# Editing a minibinder against embryonal stem cell-specific gene 1 protein

The target was embryonal stem cell-specific gene 1 protein, from placental mammals of the group Boreoeutheria. The site was mostly helical, combining a stretch near the C-terminus, where leucines and methionines lay among charged residues, with an earlier helical segment and neighbouring loops.

Target sequence: MGGLPERKNIPPWVTVPDDLKEPEVFQVQTRLVEPIFGRHGSRISYFEQVSRVMLELRVLESSNLTEVLVYGSYLFKMRCKWILQSMIERYRLRQERGMLRLEEAMNSLELDPEMESD

Starting minibinder, 84 residues: NLENRRFDKRLTVRAARRLVDGYVANGTPTRAGMRAEYEELARELNSKERVVLEAALEAIRASLSRIGARETLEFMERYFLGNQ

Modelled complex:
């Protein structure tokens, strides 16, 4: 399993030097990177293309966080950031709901945690 | 016979581990593929164990990631077997 792909070239839709300055930056839990951006970042180029931005992802080793940098014209990078943050929140809530349902199933057994067959 | 025995925590966790291992090995398994693996494992389980394993299947599916699938298994391990 490899890490995120290295950026090869600036996408053609990021045409002016100012688009590479002052990226919009936010952080995401690293465990959410794969569901949003695909295995090995396979969906990053798709997001860049449809949003007309450049994306960089930087794993922050000590914190289980990944930093997302969004470059592009002001409106494109702001919209892309908001779309991505919305997707991340929806996924997080879906995972939390799944875990809560699992917990409910385990609790509903009326099991004493110490009283089961070996 | 299966329905007469008490809920087997270790057997249930072992089945969930096999689901997670299959998920990790296949990357992005299909809904049908995960269901088929569940059904195979469920043959050795009683109804109470199946309820829990099916909930685990759905939590694993909701994770959409290898990391999330492993976290689901770890949650079950802590719940049934303690922190080991």
């Amino acid at each position: 399993m490899g890490g995120l792909p290295e950026r090869k070239n600036i996408p053609p839709w990021v045409t002016v030097p100012d688009d590479l300055k002052e990226p919009e930056v936010f952080q995401v839990q690293t465990r959410l990177v794969e569901p949003i951006f695909g295995r090995h970042g396979s969906r990053i180029s798709y997001f860049e293309q449809v949003s007309r931005v450049m994306l960089e992802l930087r794993v922050l080793e000590s914190s289980n966080l990944t930093e997302v940098l969004v470059y592009g014209s002001y409106l494109f990078k702001m919209r892309c950031k908001w779309i991505l943050q919305s997707m991340i929140e929806r996924y997080r809530l879906r995972q939390e709901r799944g875990m809560l349902r699992l917990e409910e199933a385990m609790n509903s057994l009326e099991l004493d945690p110490e009283m089961e067959s070996d | 016979n299966l329905e007469n025995r008490r809920f087997d925590k270790r057997l249930t966790v072992r089945a969930a581990r096999r689901l997670v291992d299959g998920y990790v090995a296949n990357g992005t398994p299909t809904r049908a593929g995960m269901r088929a693996e569940y059904e195979e494992l469920a043959r050795e389980l009683n109804s109470k164990e199946r309820v829990v394993l099916e909930a685990a299947l759905e939590a694993i599916r909701a994770s959409l990631s290898r990391i999330g699938a492993r976290e689901t298994l770890e949650f079950m391990e802590r719940y049934f077997l303690g922190n080991q």

All structures and binding outcomes described here were predicted by computer, and none was measured. Each mutant was built from and compared with the parent sequence, meaning the best design up to that point.

## F7→N + K9→G

Of the parent sequence and the F7→N + K9→G mutant, the parent was by far the better predicted binder. Binder F7, in the opening loop, had rested against target L109, and binder K9, in helix 1, against target E116. The mutant could not be placed reliably on the target. Asparagine removed a hydrophobic ring, while glycine removed a side chain and tends to loosen helices, so either could have contributed.

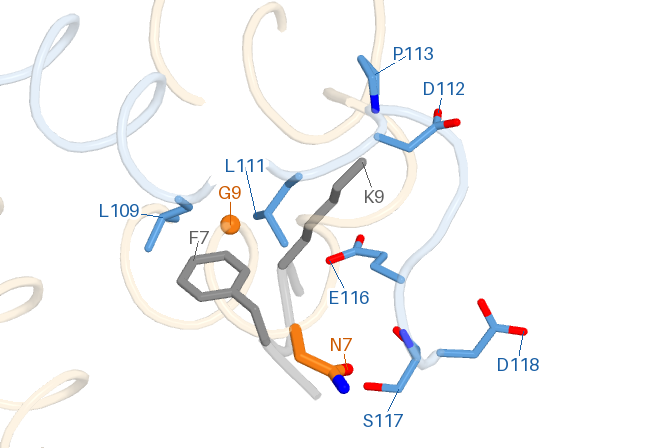
F7→N + K9→G overlaid on the parent's pose near target L109 and E116, with old side chains gray, new ones orange and target residues blue. Dashes in these pictures mark polar contacts in a single prediction; the text goes by what most predictions agree on, which may be fewer bonds.

## K9→I + F75→V

Introduced into the parent sequence, K9→I + F75→V produced a large loss in predicted binding. Binder K9 had touched target E116, and binder F75, in helix 4, had spanned target M99, L102, E103 and M106. No dependable arrangement of the complex emerged. This mutant and the previous one both lacked K9, which cast suspicion on losing the lysine without isolating it.

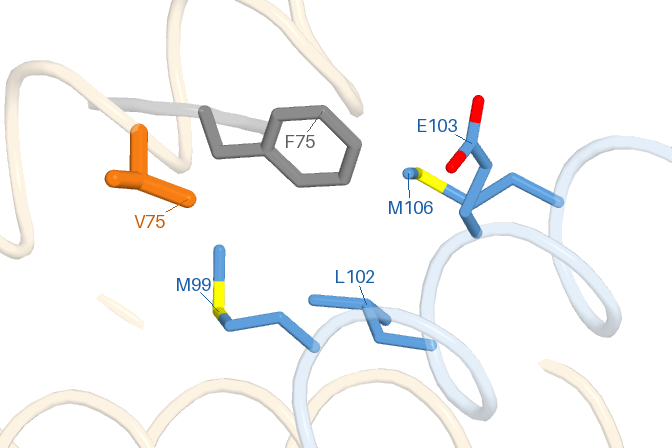
F75→V overlaid on the parent's pose, with target M99, L102, E103 and M106.

## F7→P + L64→G

Mutant F7→P + L64→G behaved as an improved binder in the prediction. Binder P7 kept the contact with target L109 and added M115. In the binder loop between helices 3 and 4, L64 had lain against target P35, Y91 and R94, whereas glycine only grazed target E34 and P35. Elsewhere, binder K9 gained a salt bridge to target E110, and binder K48 moved from target L109 to D112.

Proline stiffens a loop and glycine frees one, so either might have let the binder settle differently. Both edits were carried forward.

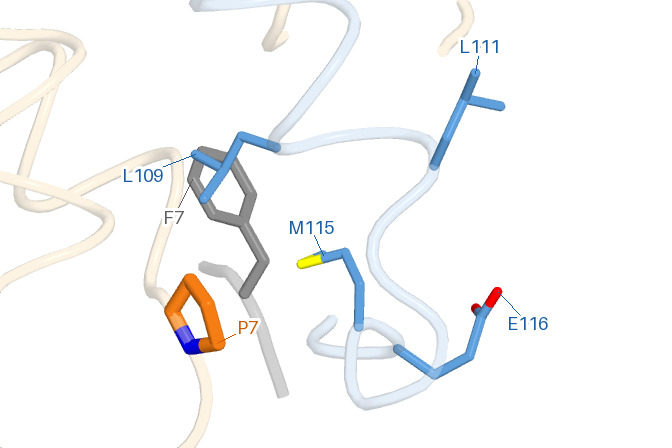
F7→P beside target L109, L111, M115 and E116.

## V51→W + G64→L

Between the parent sequence and the V51→W + G64→L mutant, the prediction strongly preferred the parent. Binder V51, in helix 3, had only brushed target A105, as binder G64 had brushed target E34 and P35. The mutant had no trustworthy docked position. Leucine 64 had allowed one in the starting design, so crowding by the bulky tryptophan was a plausible cause, although undoing the glycine may also have mattered.

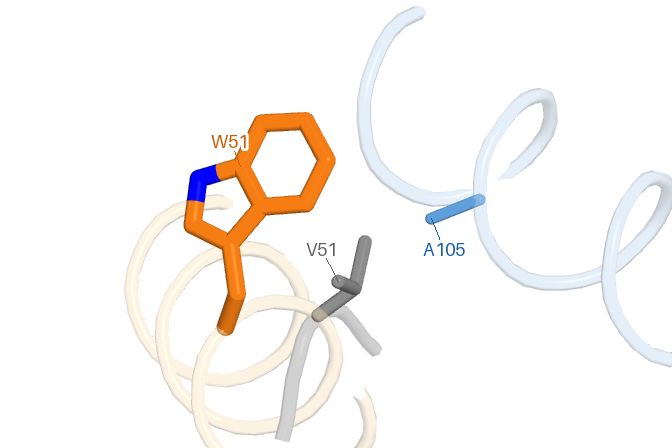
V51→W overlaid on the parent's pose, next to target A105.

## G27→P + Y79→R

Adding G27→P + Y79→R to the parent sequence produced a gain in modelled binding. In binder helix 4, Y79 had leaned on target E103, M106 and N107, with a hydrogen bond to N107. Arginine preserved that bond and the M106 contact while forming salt bridges to target E103 and E110. Its long, positively tipped side chain appeared well matched to a methionine flanked by acids.

Proline at binder loop position 27 gave up glycine's backbone hydrogen bond to target R39, but binder P29 now met that arginine. Binder S65 also gained a hydrogen bond to the backbone of target R31. Both edits were kept, their separate contributions unknown.

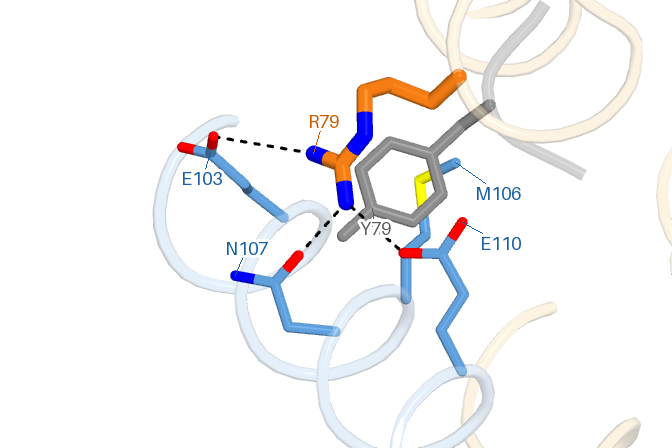
Y79→R with target E103, M106, N107 and E110.

## S63→A + E71→D

Mutant S63→A + E71→D was predicted to bind about as well as the parent sequence, which was retained. At the end of binder helix 3, alanine lost serine's packing against target Q95 but kept the backbone hydrogen bond. In binder helix 4, shortening E71 to aspartate removed its salt bridge to target R31. Neither lost interaction seemed essential.

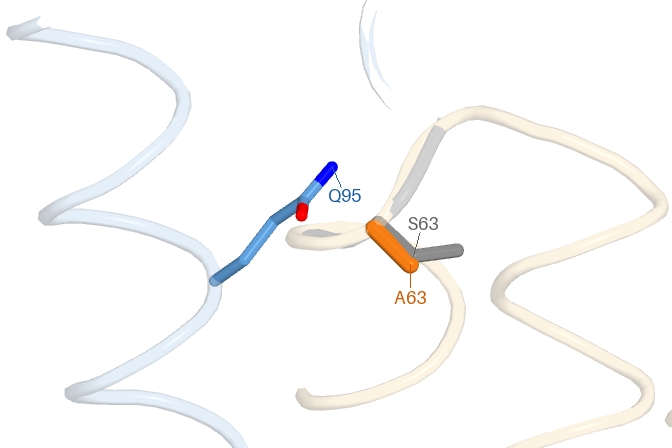
S63→A beside target Q95.

## A55→V + S65→Y

Of the parent sequence and the A55→V + S65→Y mutant, the parent was computed to bind much better. In binder helix 3, A55 had touched target L102, and valine reached R101 and A105 as well. Tyrosine at binder loop position 65 stayed against target E34 but lost serine's hydrogen bond to the target R31 backbone. Binder Y23 and P29 also let go of target R39, suggesting that added bulk had shifted the binder.

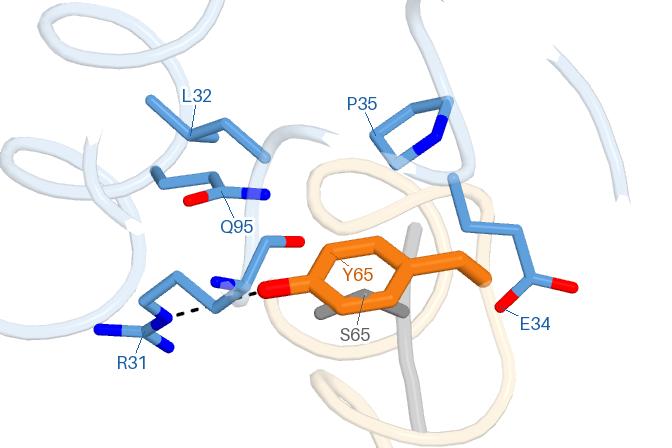
S65→Y among target R31, E34, P35 and Q95.

## R6→K + F75→V

Placed in the parent sequence, R6→K + F75→V produced no net change in predicted binding and was not kept. Binder R6, in the opening loop, had no lasting target contact, and lysine only skimmed target E114 and D118. Binder V75 held target M99 but lost the ring's contacts with E103 and M106. This tolerance pointed toward K9→I as the trouble in the earlier pairing, though the parent had since changed.

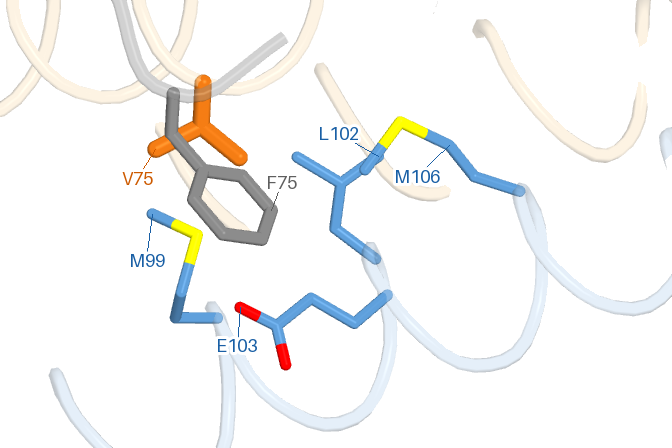
F75→V facing target M99, L102, E103 and M106.

## A59→T + S65→K

Mutant A59→T + S65→K behaved as a severely compromised binder in the model. In binder helix 3, threonine traded alanine's contact with target L102 for G98 and M99, including a hydrogen bond to the G98 backbone. Binder K65 still touched target E34 but lacked serine's bond to target R31, and binder Y23, N26 and P29 all released target R39. The new hydrogen bond evidently did not compensate.

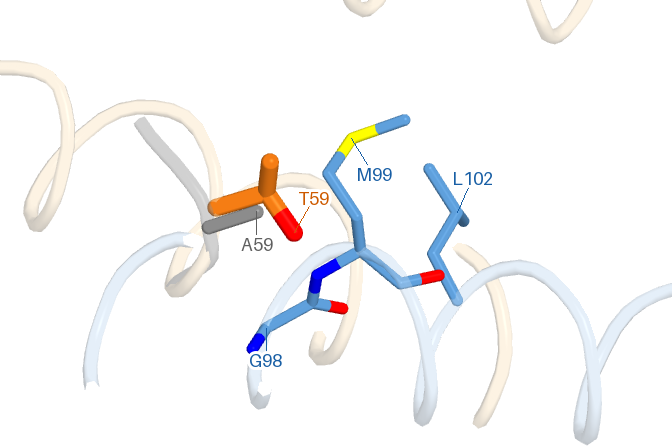
A59→T with target G98, M99 and L102.

## A56→Y + R66→W

Compared with the A56→Y + R66→W mutant, the parent sequence was much the better predicted binder. Tyrosine in binder helix 3 pressed against target L102, which alanine had scarcely reached. In binder helix 4, R66 had made a salt bridge and a backbone hydrogen bond with target E34, but tryptophan managed only a glancing touch. Binder Y23 and P29 lost target R39, and binder K48 lost its salt bridge to target D112. Either large ring could have disturbed the fit.

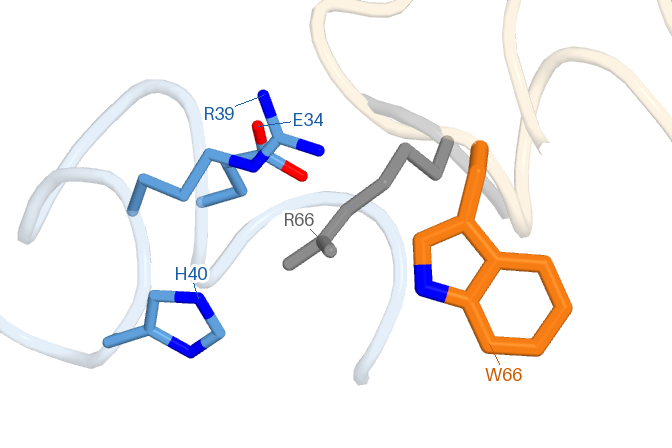
R66→W near target E34, R39 and H40.

## T12→I

Introduced alone into the parent sequence, T12→I produced a gain in predicted binding and was carried forward. Threonine in binder helix 1 had made no stable target contact, and isoleucine only lightly touched target L109, too little to explain the result directly.

Elsewhere, binder R6 gained a salt bridge to target D118, binder K9 met target M115, and binder V24 formed a backbone hydrogen bond with target R39, while binder V52 lost target M106. The more hydrophobic residue may have improved how helix 1 sat.

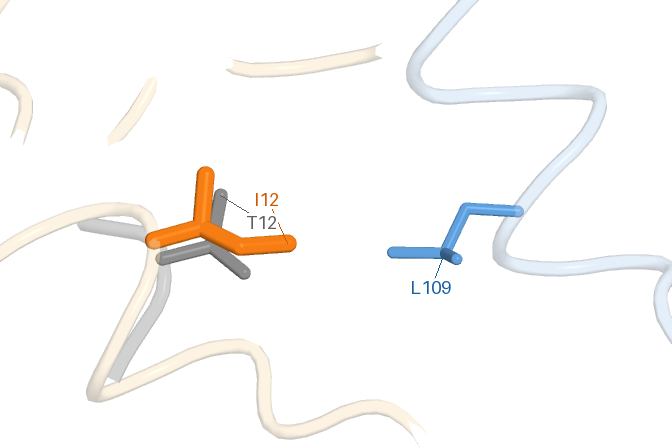
T12→I beside target L109.

## A62→Q

Mutant A62→Q behaved as the equal of the parent sequence in the prediction and was not adopted. Near the end of binder helix 3, alanine's packing against target R94 gave way to a hydrogen bond with the same residue. Such a bond competes with water and restrains a flexible side chain, which may have cancelled its benefit.

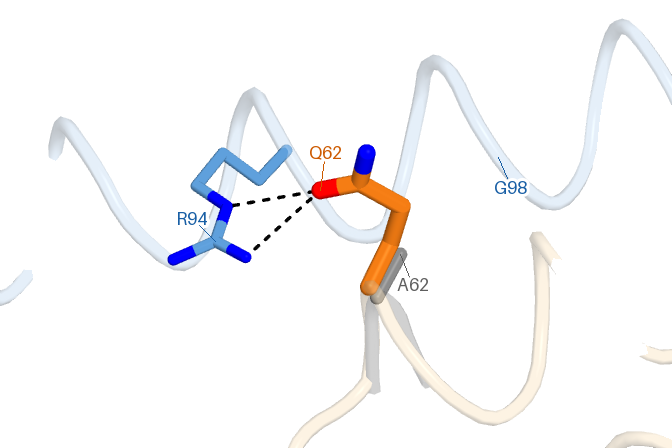
A62→Q with target R94 and G98.

## P29→E + S65→R

Of the parent sequence and the P29→E + S65→R mutant, the parent was expected to bind far better. Binder P29 had rested on target R39, but glutamate found no persistent partner despite its complementary charge. The backbone hydrogen bonds linking binder Y23, V24 and N26 to target R39 also vanished. Binder R65 lay against target E34 and P35, lost serine's bond to target R31, and came near the like charge of target R43. Both binder loops had apparently lost an anchor.

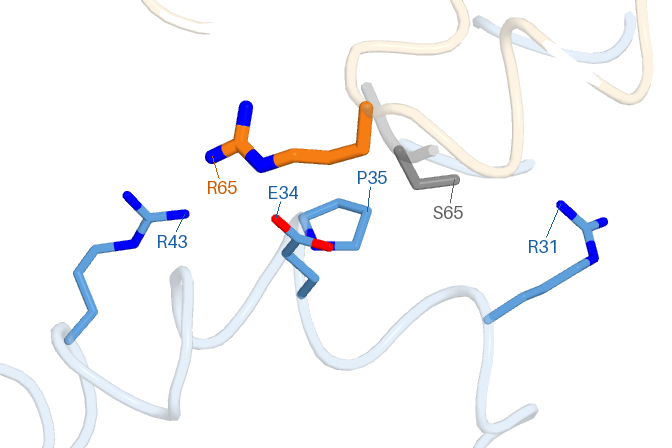
S65→R among target R31, E34, P35 and R43.

## I67→V + E71→F

In the parent sequence, I67→V + E71→F produced a loss in computed binding. Both positions lay in binder helix 4. Isoleucine had covered target T30 and R31, whereas the shorter valine hardly reached R31. Phenylalanine exchanged the salt bridge to target R31 for contact with target M99. Since that bridge had been lost harmlessly before, reduced packing at 67 or the new ring seemed the likelier cause.

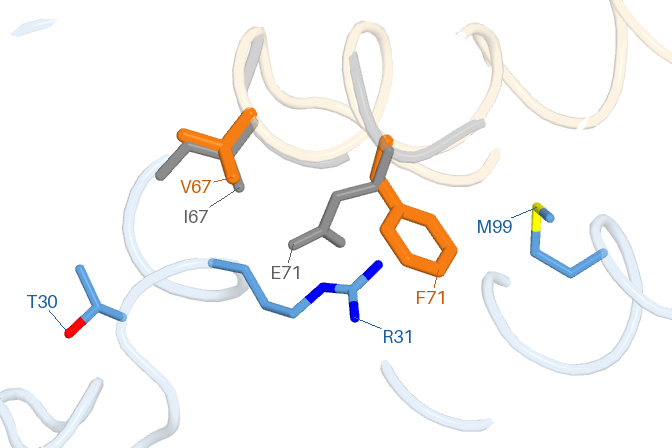
I67→V + E71→F with target T30, R31 and M99.

## R66→M + E71→Q

Mutant R66→M + E71→Q was modelled as roughly equivalent to the parent sequence, which stayed in place. Binder M66 lost the salt bridge to target E34 but kept the backbone hydrogen bond, and it touched target M1 and R39. Binder Q71 retained only faint contact with target R31. The backbone bond, absent with tryptophan at 66, may have mattered more than charge. Relief of repulsion from target R39 could also have offset the losses.

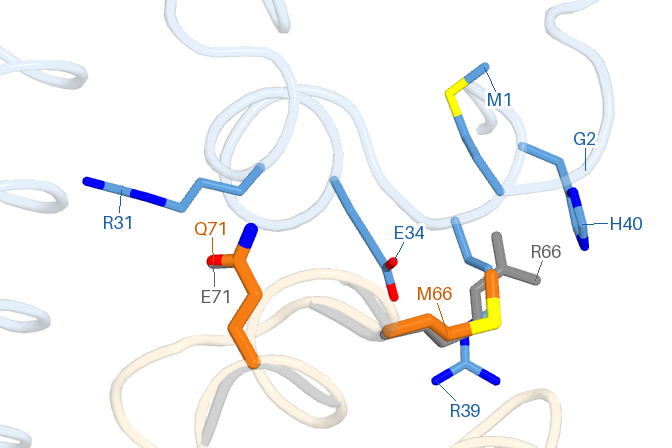
R66→M + E71→Q near target M1, R31, E34 and R39.

## A55→I + I67→K

Between the parent sequence and the A55→I + I67→K mutant, predicted binding favored the parent by a wide margin. Like valine before it, binder I55 extended beyond target L102 to R101 and A105. Binder K67 abandoned target T30 and R31, perhaps repelled by the arginine, and binder V24 lost its bond to target R39. Crowding at 55 and lost packing at 67 could not be separated.

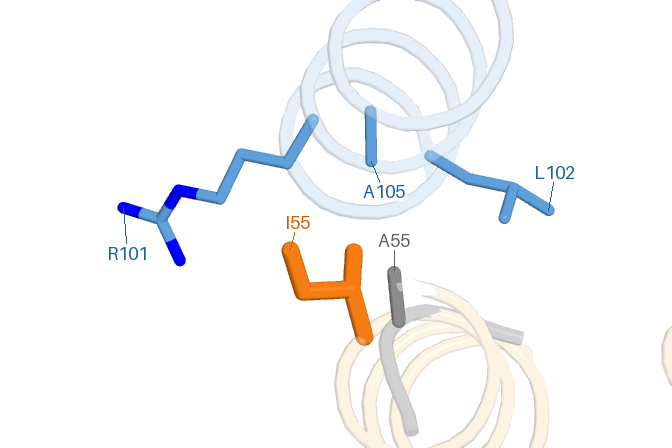
A55→I facing target R101, L102 and A105.

## V52→G

Made in the parent sequence, V52→G produced a loss in predicted binding. Valine in binder helix 3 had nestled against target A105 and L109, while glycine only grazed target L102 and M106. Binder K9 and I12 picked up target M106, but binder P7 and K9 lost target M115, and binder R6 lost target D118. The valine probably supplied both hydrophobic packing and a steadier helix.

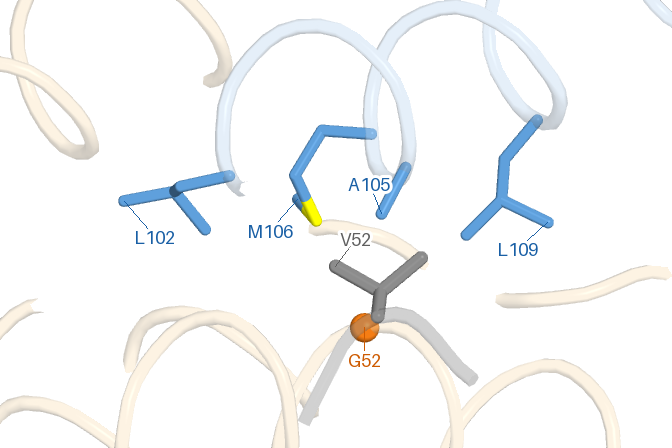
V52→G with target L102, A105, M106 and L109.

## The design with F7→P + T12→I + G27→P + L64→G + Y79→R

The best design of the series was the T12→I mutant, which also carried F7→P + L64→G and G27→P + Y79→R. It was predicted to bind far better than the starting design, with a confidently modelled interface.

Final sequence: NLENRRPDKRLIVRAARRLVDGYVANPTPTRAGMRAEYEELARELNSKERVVLEAALEAIRASGSRIGARETLEFMERRFLGNQ

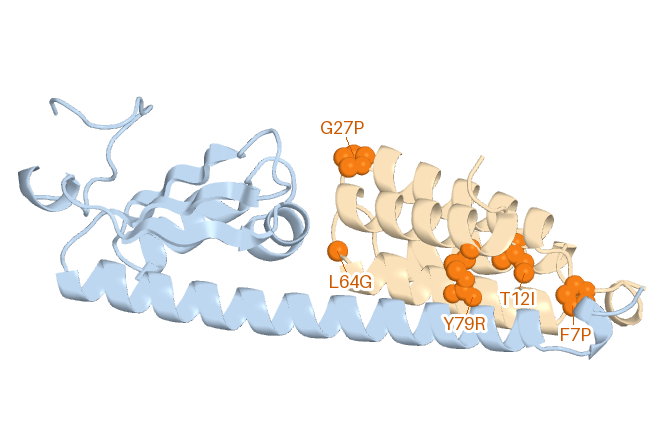
The whole final complex, with the target pale blue, the binder pale orange and side chains that differ from the start as orange spheres.

## What this target wanted from a binder

The predictions favored a close hydrophobic fit along target M99, L102, A105, M106 and L109, supplied by binder V52, A55, A59, F75, M76 and F80. Position 52 did better with valine than glycine, and 75 tolerated valine in one setting. Small residues were preferred at binder 55, 56 and 59, although each enlargement there came with another edit.

Around that strip, the favored designs met target acids with positive side chains: binder R79 at target E103 and E110, binder K9 at target E110, and binder K48 at target D112 and E114. They also had isoleucine at binder position 12 and, from paired edits, prolines at 7 and 27 and glycine at 64.

At the other end of the site, the predictions favored binder S65 bonded to the target R31 backbone, hydrophobic binder I67 against target T30 and R31, and a flexible arginine or methionine at binder 66 that preserved the backbone bond to target E34. Binder Y23, V24, N26 and P29 held target R39, whereas the salt bridge from binder E71 appeared dispensable. The changes to avoid, on the evidence of paired edits, were replacing binder K9, enlarging S65, shortening or charging I67, and adding bulk to the target-facing side of helix 3.